Mutating a minibinder against a CIA30 family protein

The starting design is a 63-residue minibinder that lays its first strand alongside a strand of its target, a CIA30 family protein from a Flavobacteriaceae bacterium.

Target sequence: MGGISSSYLSLNQDDNLLFNGNLSLANNGGFASTRMRFDQDLNGVKAVKIKFKGDGNTYKLRFRQYNMRASYSSDFKSFKDEWTEVILPIKDFIPTWRGYTYSNYPELDIKKIYSLGLQISDKQEGEFELEIKYIKGIY

Starting design: MEEEVIILFVQVSKSVTDESIVEVAKRKAKEENTRVLLIFIRDGKSRRVIIFPNGEAIELESN

Modelled complex:
């Protein structure tokens, strides 16, 4: 969570994940994130496929792996009230820390992850909403 | 031949039962005709369940 922004992750009536909340630009805010511990080995997964309906904002899917401060993320763009499906190759996840992109970091090793999360960081103010029908690992 | 697995991760509150989360995962597996890896945390404990489209569920244990 950033600044005085708020965010929630829940399941709705359609059994879809709902990531929503309110962004505030006060105190260098304008972003929100959620993460959950993910202690399952995804050995062999080469891409993540996400089906979602958003509000026009760009969101990030984030993994954290052991022994690294930076998290690995990949962006996906939503279009207001439109179901969209994208494929995010594991090799395209990049490490970032406090908004900075590091160079010379190794590729994400899907076998070493311990956290999966979602983030919005378009530095906007107001309500946001992202509904996710599924997140699939693709072998 | 690519295989897919749905990753469903949920942090649960005391007002939501384990059975209800498993039922959500079962509906998702059947709807998408795809295995679901259900990962949820209750009271600081992580549970991991593989759920098949036919409704069978296998809980994964850590040693």
């Amino acid at each position: 969570m950033g600044g005085i922004s708020s965010s929630y992750l829940s399941l709705n009536q359609d059994d879809n994940l709902l990531f929503n909340g309110n962004l505030s630009l006060a105190n260098n805010g304008g972003f929100a994130s959620t993460r959950m511990r993910f202690d399952q080995d995804l050995n062999g997964v080469k891409a993540v496929k996400i089906k979602f309906k958003g509000d026009g904002n760009t969101y990030k899917l984030r993994f954290r792996q052991y022994n690294m401060r930076a998290s690995y993320s990949s962006d996906f763009k939503s279009f207001k009230d439109e179901w969209t499906e994208v494929i995010l190759p594991i090799k395209d996840f990049i490490p970032t820390w406090r908004g900075y992109t590091y160079s010379n970091y190794p590729e994400l090793d899907i076998k070493k992850i311990y956290s999966l999360g979602l983030q919005i960081s378009d530095k906007q103010e107001g309500e946001f909403e992202l509904e996710i029908k599924y997140i699939k690992g693709i072998y | 031949m690519e295989e897919e697995v749905i990753i469903l991760f949920v942090q649960v509150s005391k007002s939501v039962t384990d059975e209800s989360i498993v039922e959500v995962a079962k509906r998702k597996a059947k709807e998408e005709n795809t295995r679901v890896l259900l990962i949820f945390i209750r009271d600081g404990k992580s549970r991991r369940v593989i759920i098949f489209p036919n409704g069978e569920a296998i809980e994964l244990e850590s040693n």

Binder V5 and I7 form backbone hydrogen bonds with target G137 and I135, while binder F9 nestles among hydrophobic side chains. The binder's helix rests against target L11 and D15, and its third strand reaches target D39 and Q40. All structures and binding effects here are computed, and only experiments could confirm them. Below, residues belong to the binder unless labelled as the target's.

1. What does R27Y do in the helix? Prediction: The effect is strongly negative. R27 forms a salt bridge with target D15, which a neutral tyrosine cannot reproduce. That loss may be why the variant cannot be placed reliably on the target.

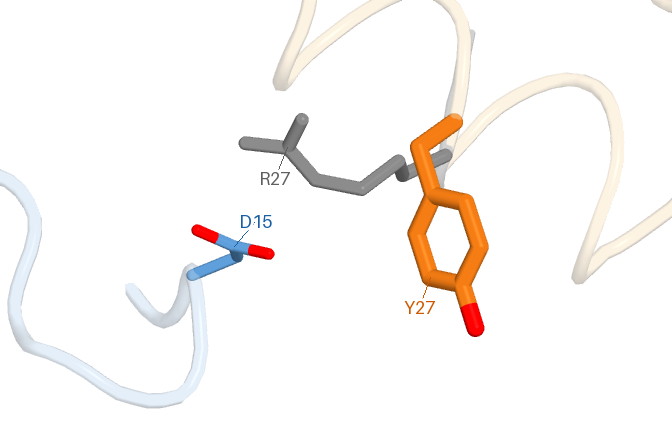
R27Y beside target D15, with the old side chain gray, the new one orange and target residues blue. These views use one predicted model apiece and draw its polar contacts as dashes; the text goes by what most predictions agree on, which may be fewer bonds.

2. How does V5H fare on the first strand? Prediction: It is expected to weaken binding. Histidine keeps the backbone bond to target G137 and the contact with target Y139, but loses valine's packing against that glycine. A compact, branched side chain probably fits better.

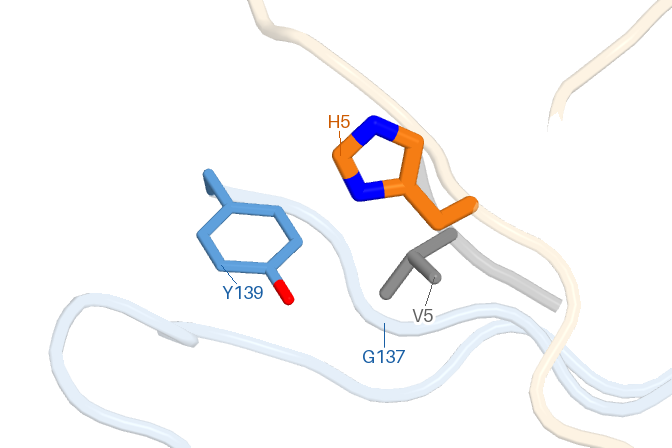
V5H with target G137 and Y139.

3. Does the helix mutation E31I matter? Prediction: Modelled binding is essentially unchanged. The salt bridge to target K133 disappears and isoleucine finds no lasting partner, suggesting that this bridge is dispensable. The working design keeps E31.

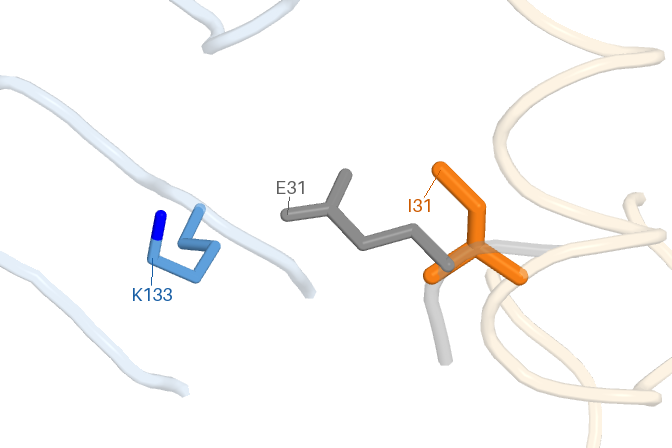
E31I with target K133.

4. What about K28Y, also in the helix? Prediction: It is expected to weaken binding greatly. K28 hydrogen-bonds to target N16 and to the backbone of target D15 and K133. The variant has no dependable binding position, perhaps because a rigid ring cannot replace lysine's flexible reach.

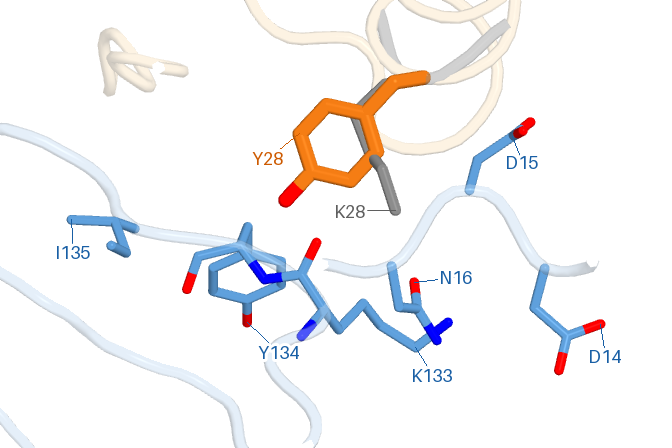
K28Y overlaid on the earlier pose, with target D15, N16 and K133.

5. What follows from F9L/E32A? Prediction: The effect is negative. On the first strand, leucine still meets target M36 and L116 but, unlike phenylalanine, misses target L9 and I135. In the helix, alanine gives up contact with target Y134. Either loss could be responsible.

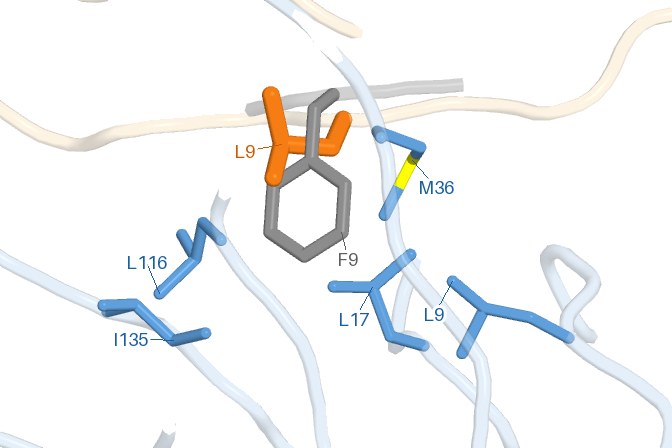
F9L with target L9, M36, L116 and I135.

6. How does I21T/R48I compare? Prediction: It has a large negative effect, and its placement is uncertain. Helix residue I21 only grazes target L11, whereas third-strand R48 hydrogen-bonds to target Q40. Isoleucine cannot make that bond and threonine may destabilize the helix, but the two effects cannot be separated.

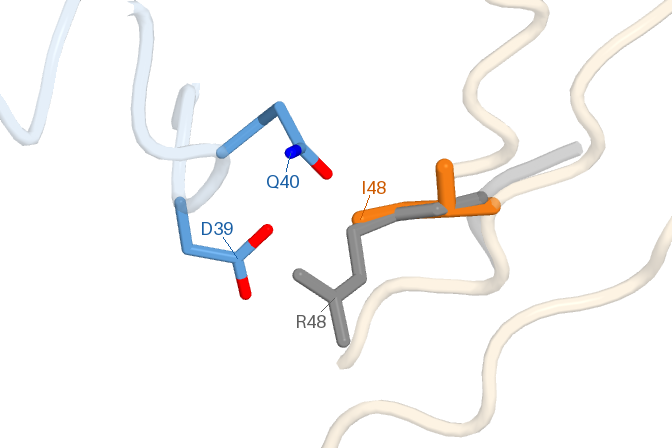
R48I overlaid on the earlier pose, with target D39 and Q40.

7. What happens with I7E/S46Y? Prediction: Computed binding weakens sharply, with no clear docking arrangement. I7 lies against target L42, and third-strand S46 hydrogen-bonds to target D39. Putting a charge in the greasy surroundings of position 7 is a plausible cause, though the bulky tyrosine may contribute.

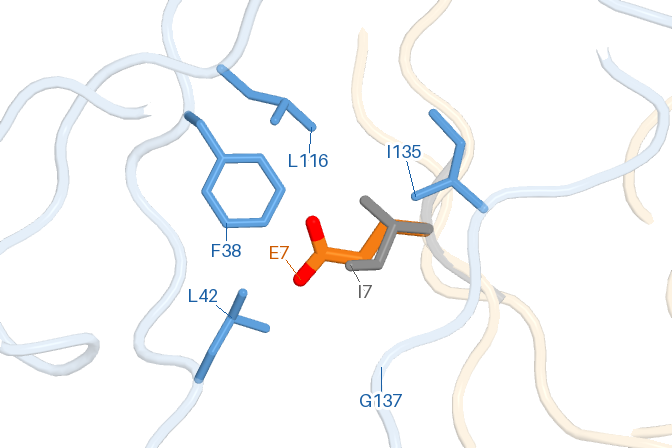
I7E overlaid on the earlier pose, with target F38, L42 and I135.

8. Where does I21F/K28E/I41L lead? Prediction: The effect is strongly negative, leaving no trustworthy model of the complex. I21 and second-strand I41 hardly reach the target. Glutamate at 28 replaces a hydrogen-bond donor with a negative charge beside target D15, making it the likeliest, though unproven, cause.

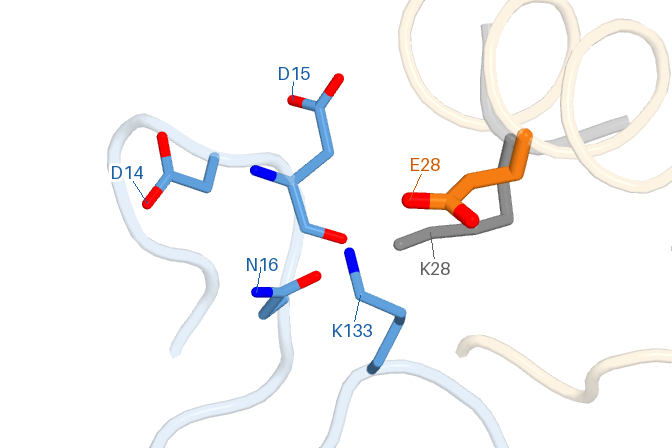
K28E overlaid on the earlier pose, with target D14, D15 and N16.

9. What does F9L/E32A/I41V do? Prediction: It is expected to weaken binding. As in trial 5, contacts with target L9, I135 and Y134 are lost at the mutated positions, although leucine now also meets target F38. V41 merely brushes target R37 and offers no evident rescue.

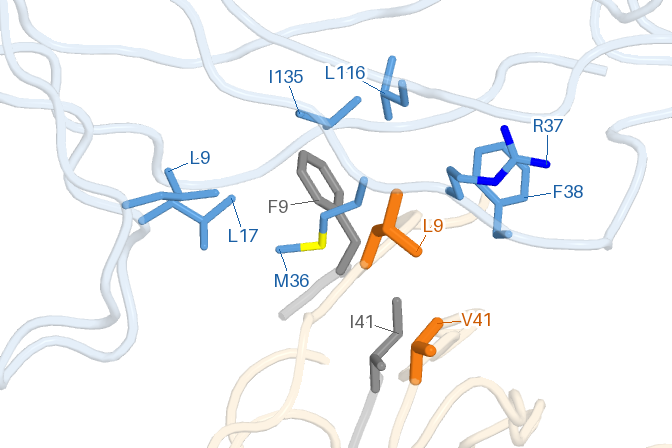
F9L/I41V with target L9, M36, R37, F38 and L116.

10. How about I6Y/K28Y? Prediction: A large negative effect results, with no reliable placement. First-strand I6 normally rests on target Y134 and K136. Since K28Y alone is similarly damaging, this trial says little about tyrosine at 6.

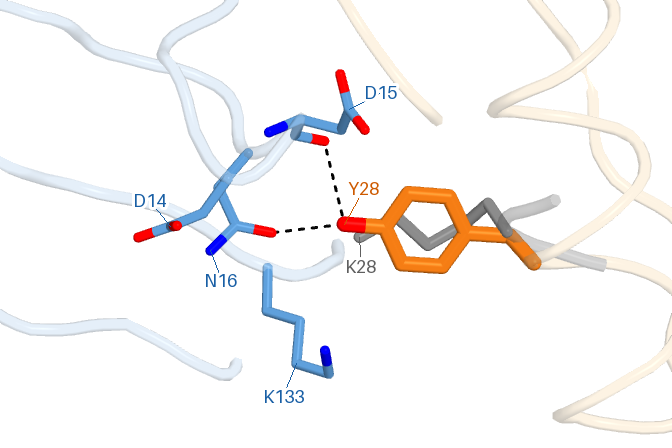
K28Y with target D14, D15, N16 and K133.

11. What is the effect of F9R alone? Prediction: It is strongly negative. Arginine keeps contact with target M36 but leaves target L9, L116 and I135 for target R37 and F38. Its new hydrogen bond to the backbone of target R37 apparently cannot repay the lost hydrophobic packing.

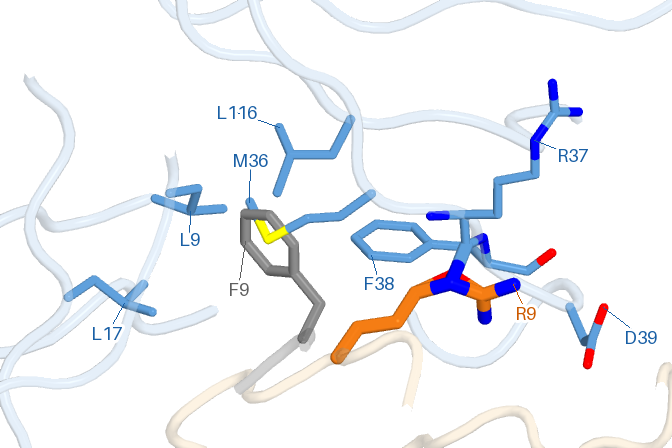
F9R with target L9, M36, R37, F38 and L116.

12. How does Q11V/K28N/L37N fare? Prediction: Modelled binding weakens greatly, and the binder's position is unresolved. Q11 touches target M36, while second-strand L37 skims target Q40 and L42. Asparagine may be too short to keep K28's hydrogen bonds, but no mutation is isolated here.

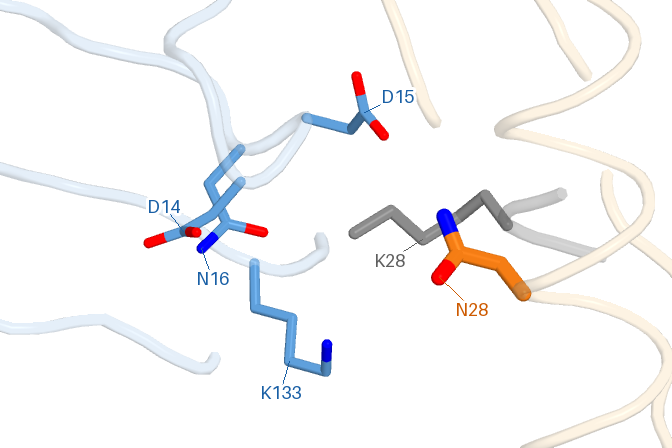
K28N with target D14, D15, N16 and K133.

13. What does E3K do in the N-terminal loop? Prediction: The effect is strongly positive, and this becomes the working design. Either residue makes the same backbone bond with target Y139, so the local contacts do not explain the gain. Elsewhere, I7 gains target I135 and F9 trades target M36 for target G117 and L118, while I6 and L8 lose some packing. Reversing a charge in a run of glutamates may ease repulsion.

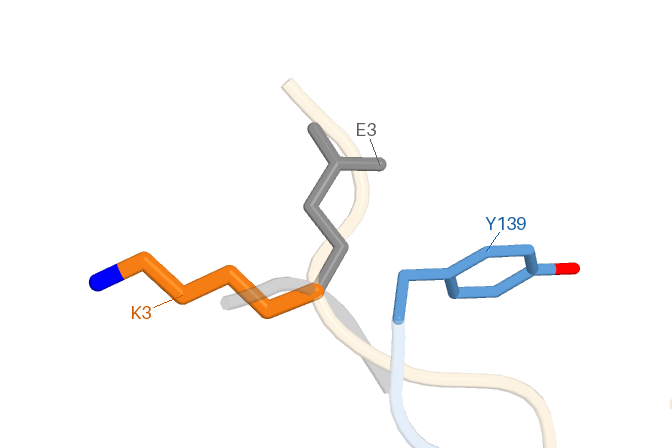
E3K with target Y139.

14. What comes of I39A/V49I, on the second and third strands? Prediction: The pair is expected to strengthen binding and joins the working design. Alanine keeps contact with target F38 but releases target T34 and M36, and I49 only grazes target Q40. Meanwhile I7 gains target F38, F9 regains target M36, and Q11 reaches target L9. A smaller residue at 39 may let the first strand settle closer, though neither mutation is tested alone.

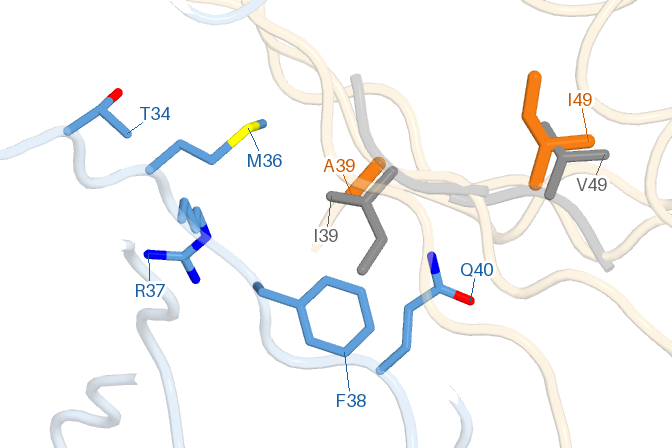
I39A/V49I with target T34, M36, F38 and Q40.

15. How does I7Y/R48T compare? Prediction: Its effect is strongly negative. Tyrosine keeps isoleucine's contacts and adds target L116 and G137. Threonine, however, loses the salt bridge that R48 now makes with target D39, and the backbone bond between L38 and target Q40 also goes. Crowding at 7, these lost bonds, or both could outweigh the added contacts.

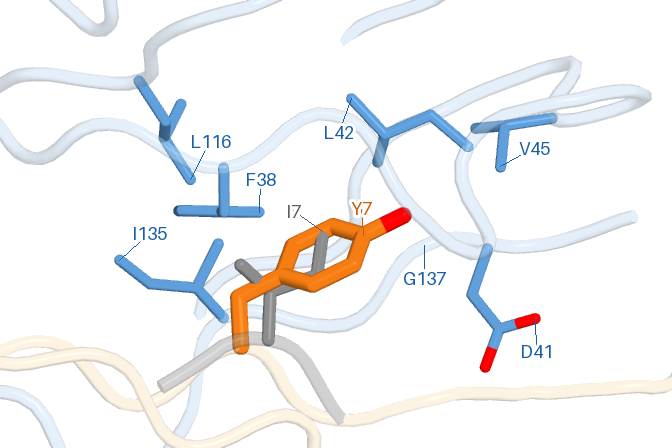
I7Y with target F38, L42, L116, I135 and G137.

16. What about V5E? Prediction: It is expected to weaken binding. Glutamate retains the backbone pairing and adds a hydrogen bond to target Y139. Like histidine, though, it no longer sits snugly on target G137, again suggesting that valine's shape matters.

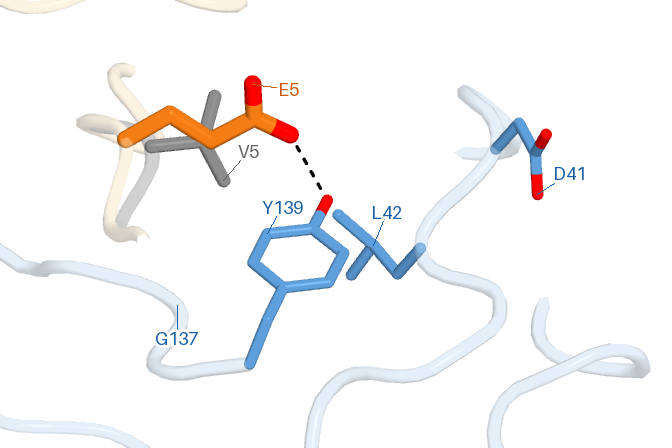
V5E with target G137 and Y139.

17. What happens with I6A/F9M? Prediction: The effect is negative. Alanine nearly loses touch with target K136. Methionine keeps target L9, M36 and L116 but misses target G117, L118 and I135. Both mutations thin the first strand's packing, so either may contribute.

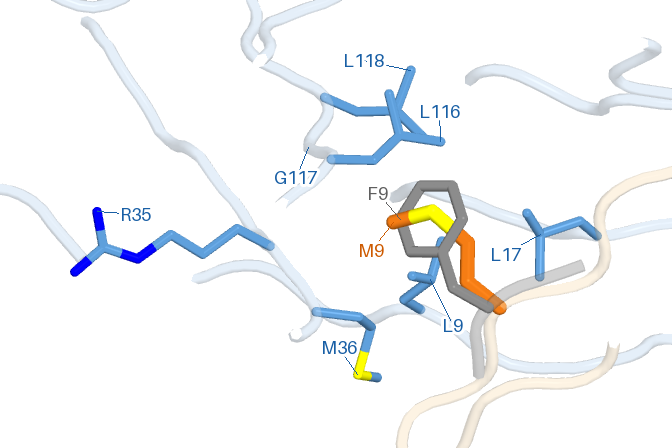
F9M with target L9, M36, L116, G117 and L118.

18. Where does E2D/I7D/I41L lead? Prediction: Computed binding weakens severely, and no convincing complex emerges. E2 is marginal, I41 touches target M36, and I7 sits among target F38, L42 and I135. As in trial 7, an acid in this hydrophobic patch is the main suspect, though it comes with other mutations.

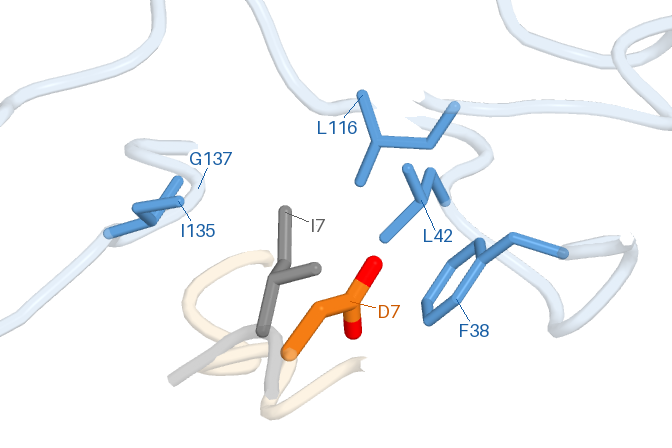
I7D overlaid on the earlier pose, with target F38, L42 and I135.

19. What does F40M/S46D/S62N do? Prediction: The effect is positive, and all three are kept. Where serine scarcely reaches target R37, D46 forms a salt bridge with it. N62, at a previously unengaged loop position, hydrogen-bonds to the same arginine. Second-strand residue 40 stays at the fringe of target M36. Engaging the arginine probably helps, but the credit cannot be divided.

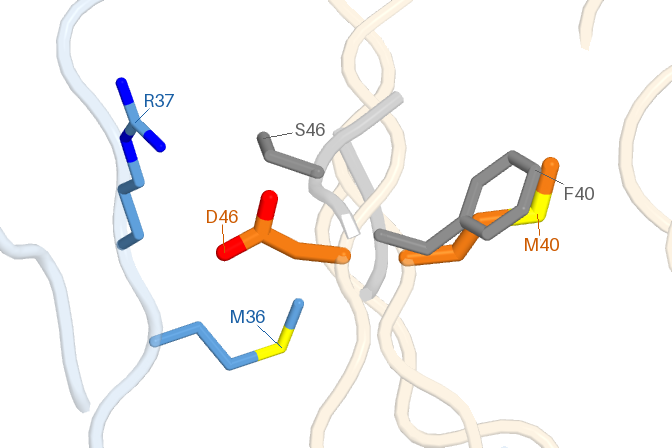
F40M/S46D with target M36 and R37.

The best design overall carries E3K/I39A/F40M/S46D/V49I/S62N and is predicted to bind much more strongly than the start.

Final design: MEKEVIILFVQVSKSVTDESIVEVAKRKAKEENTRVLLAMIRDGKDRRIIIFPNGEAIELENN

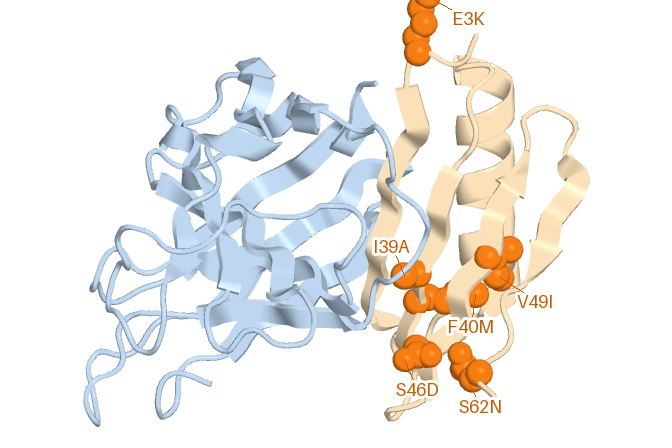
The final complex, with the target pale blue, the binder pale orange and mutated side chains as orange spheres.

For this target, the predictions favor a paired first strand with fitted hydrophobic side chains: valine at 5, isoleucine at 7 and phenylalanine at 9. In the helix they favor the long, basic R27 and K28 beside target D15, while position 31 appears more tolerant. They also favor lysine at 3 and, on evidence from combined mutations, a small residue at 39, D46 and N62 facing target R37, and R48 near target D39 and Q40. They disfavor tyrosine at 27 or 28, histidine or glutamate at 5, arginine at 9 and, probably, acids at 7 or nonaromatic replacements for F9.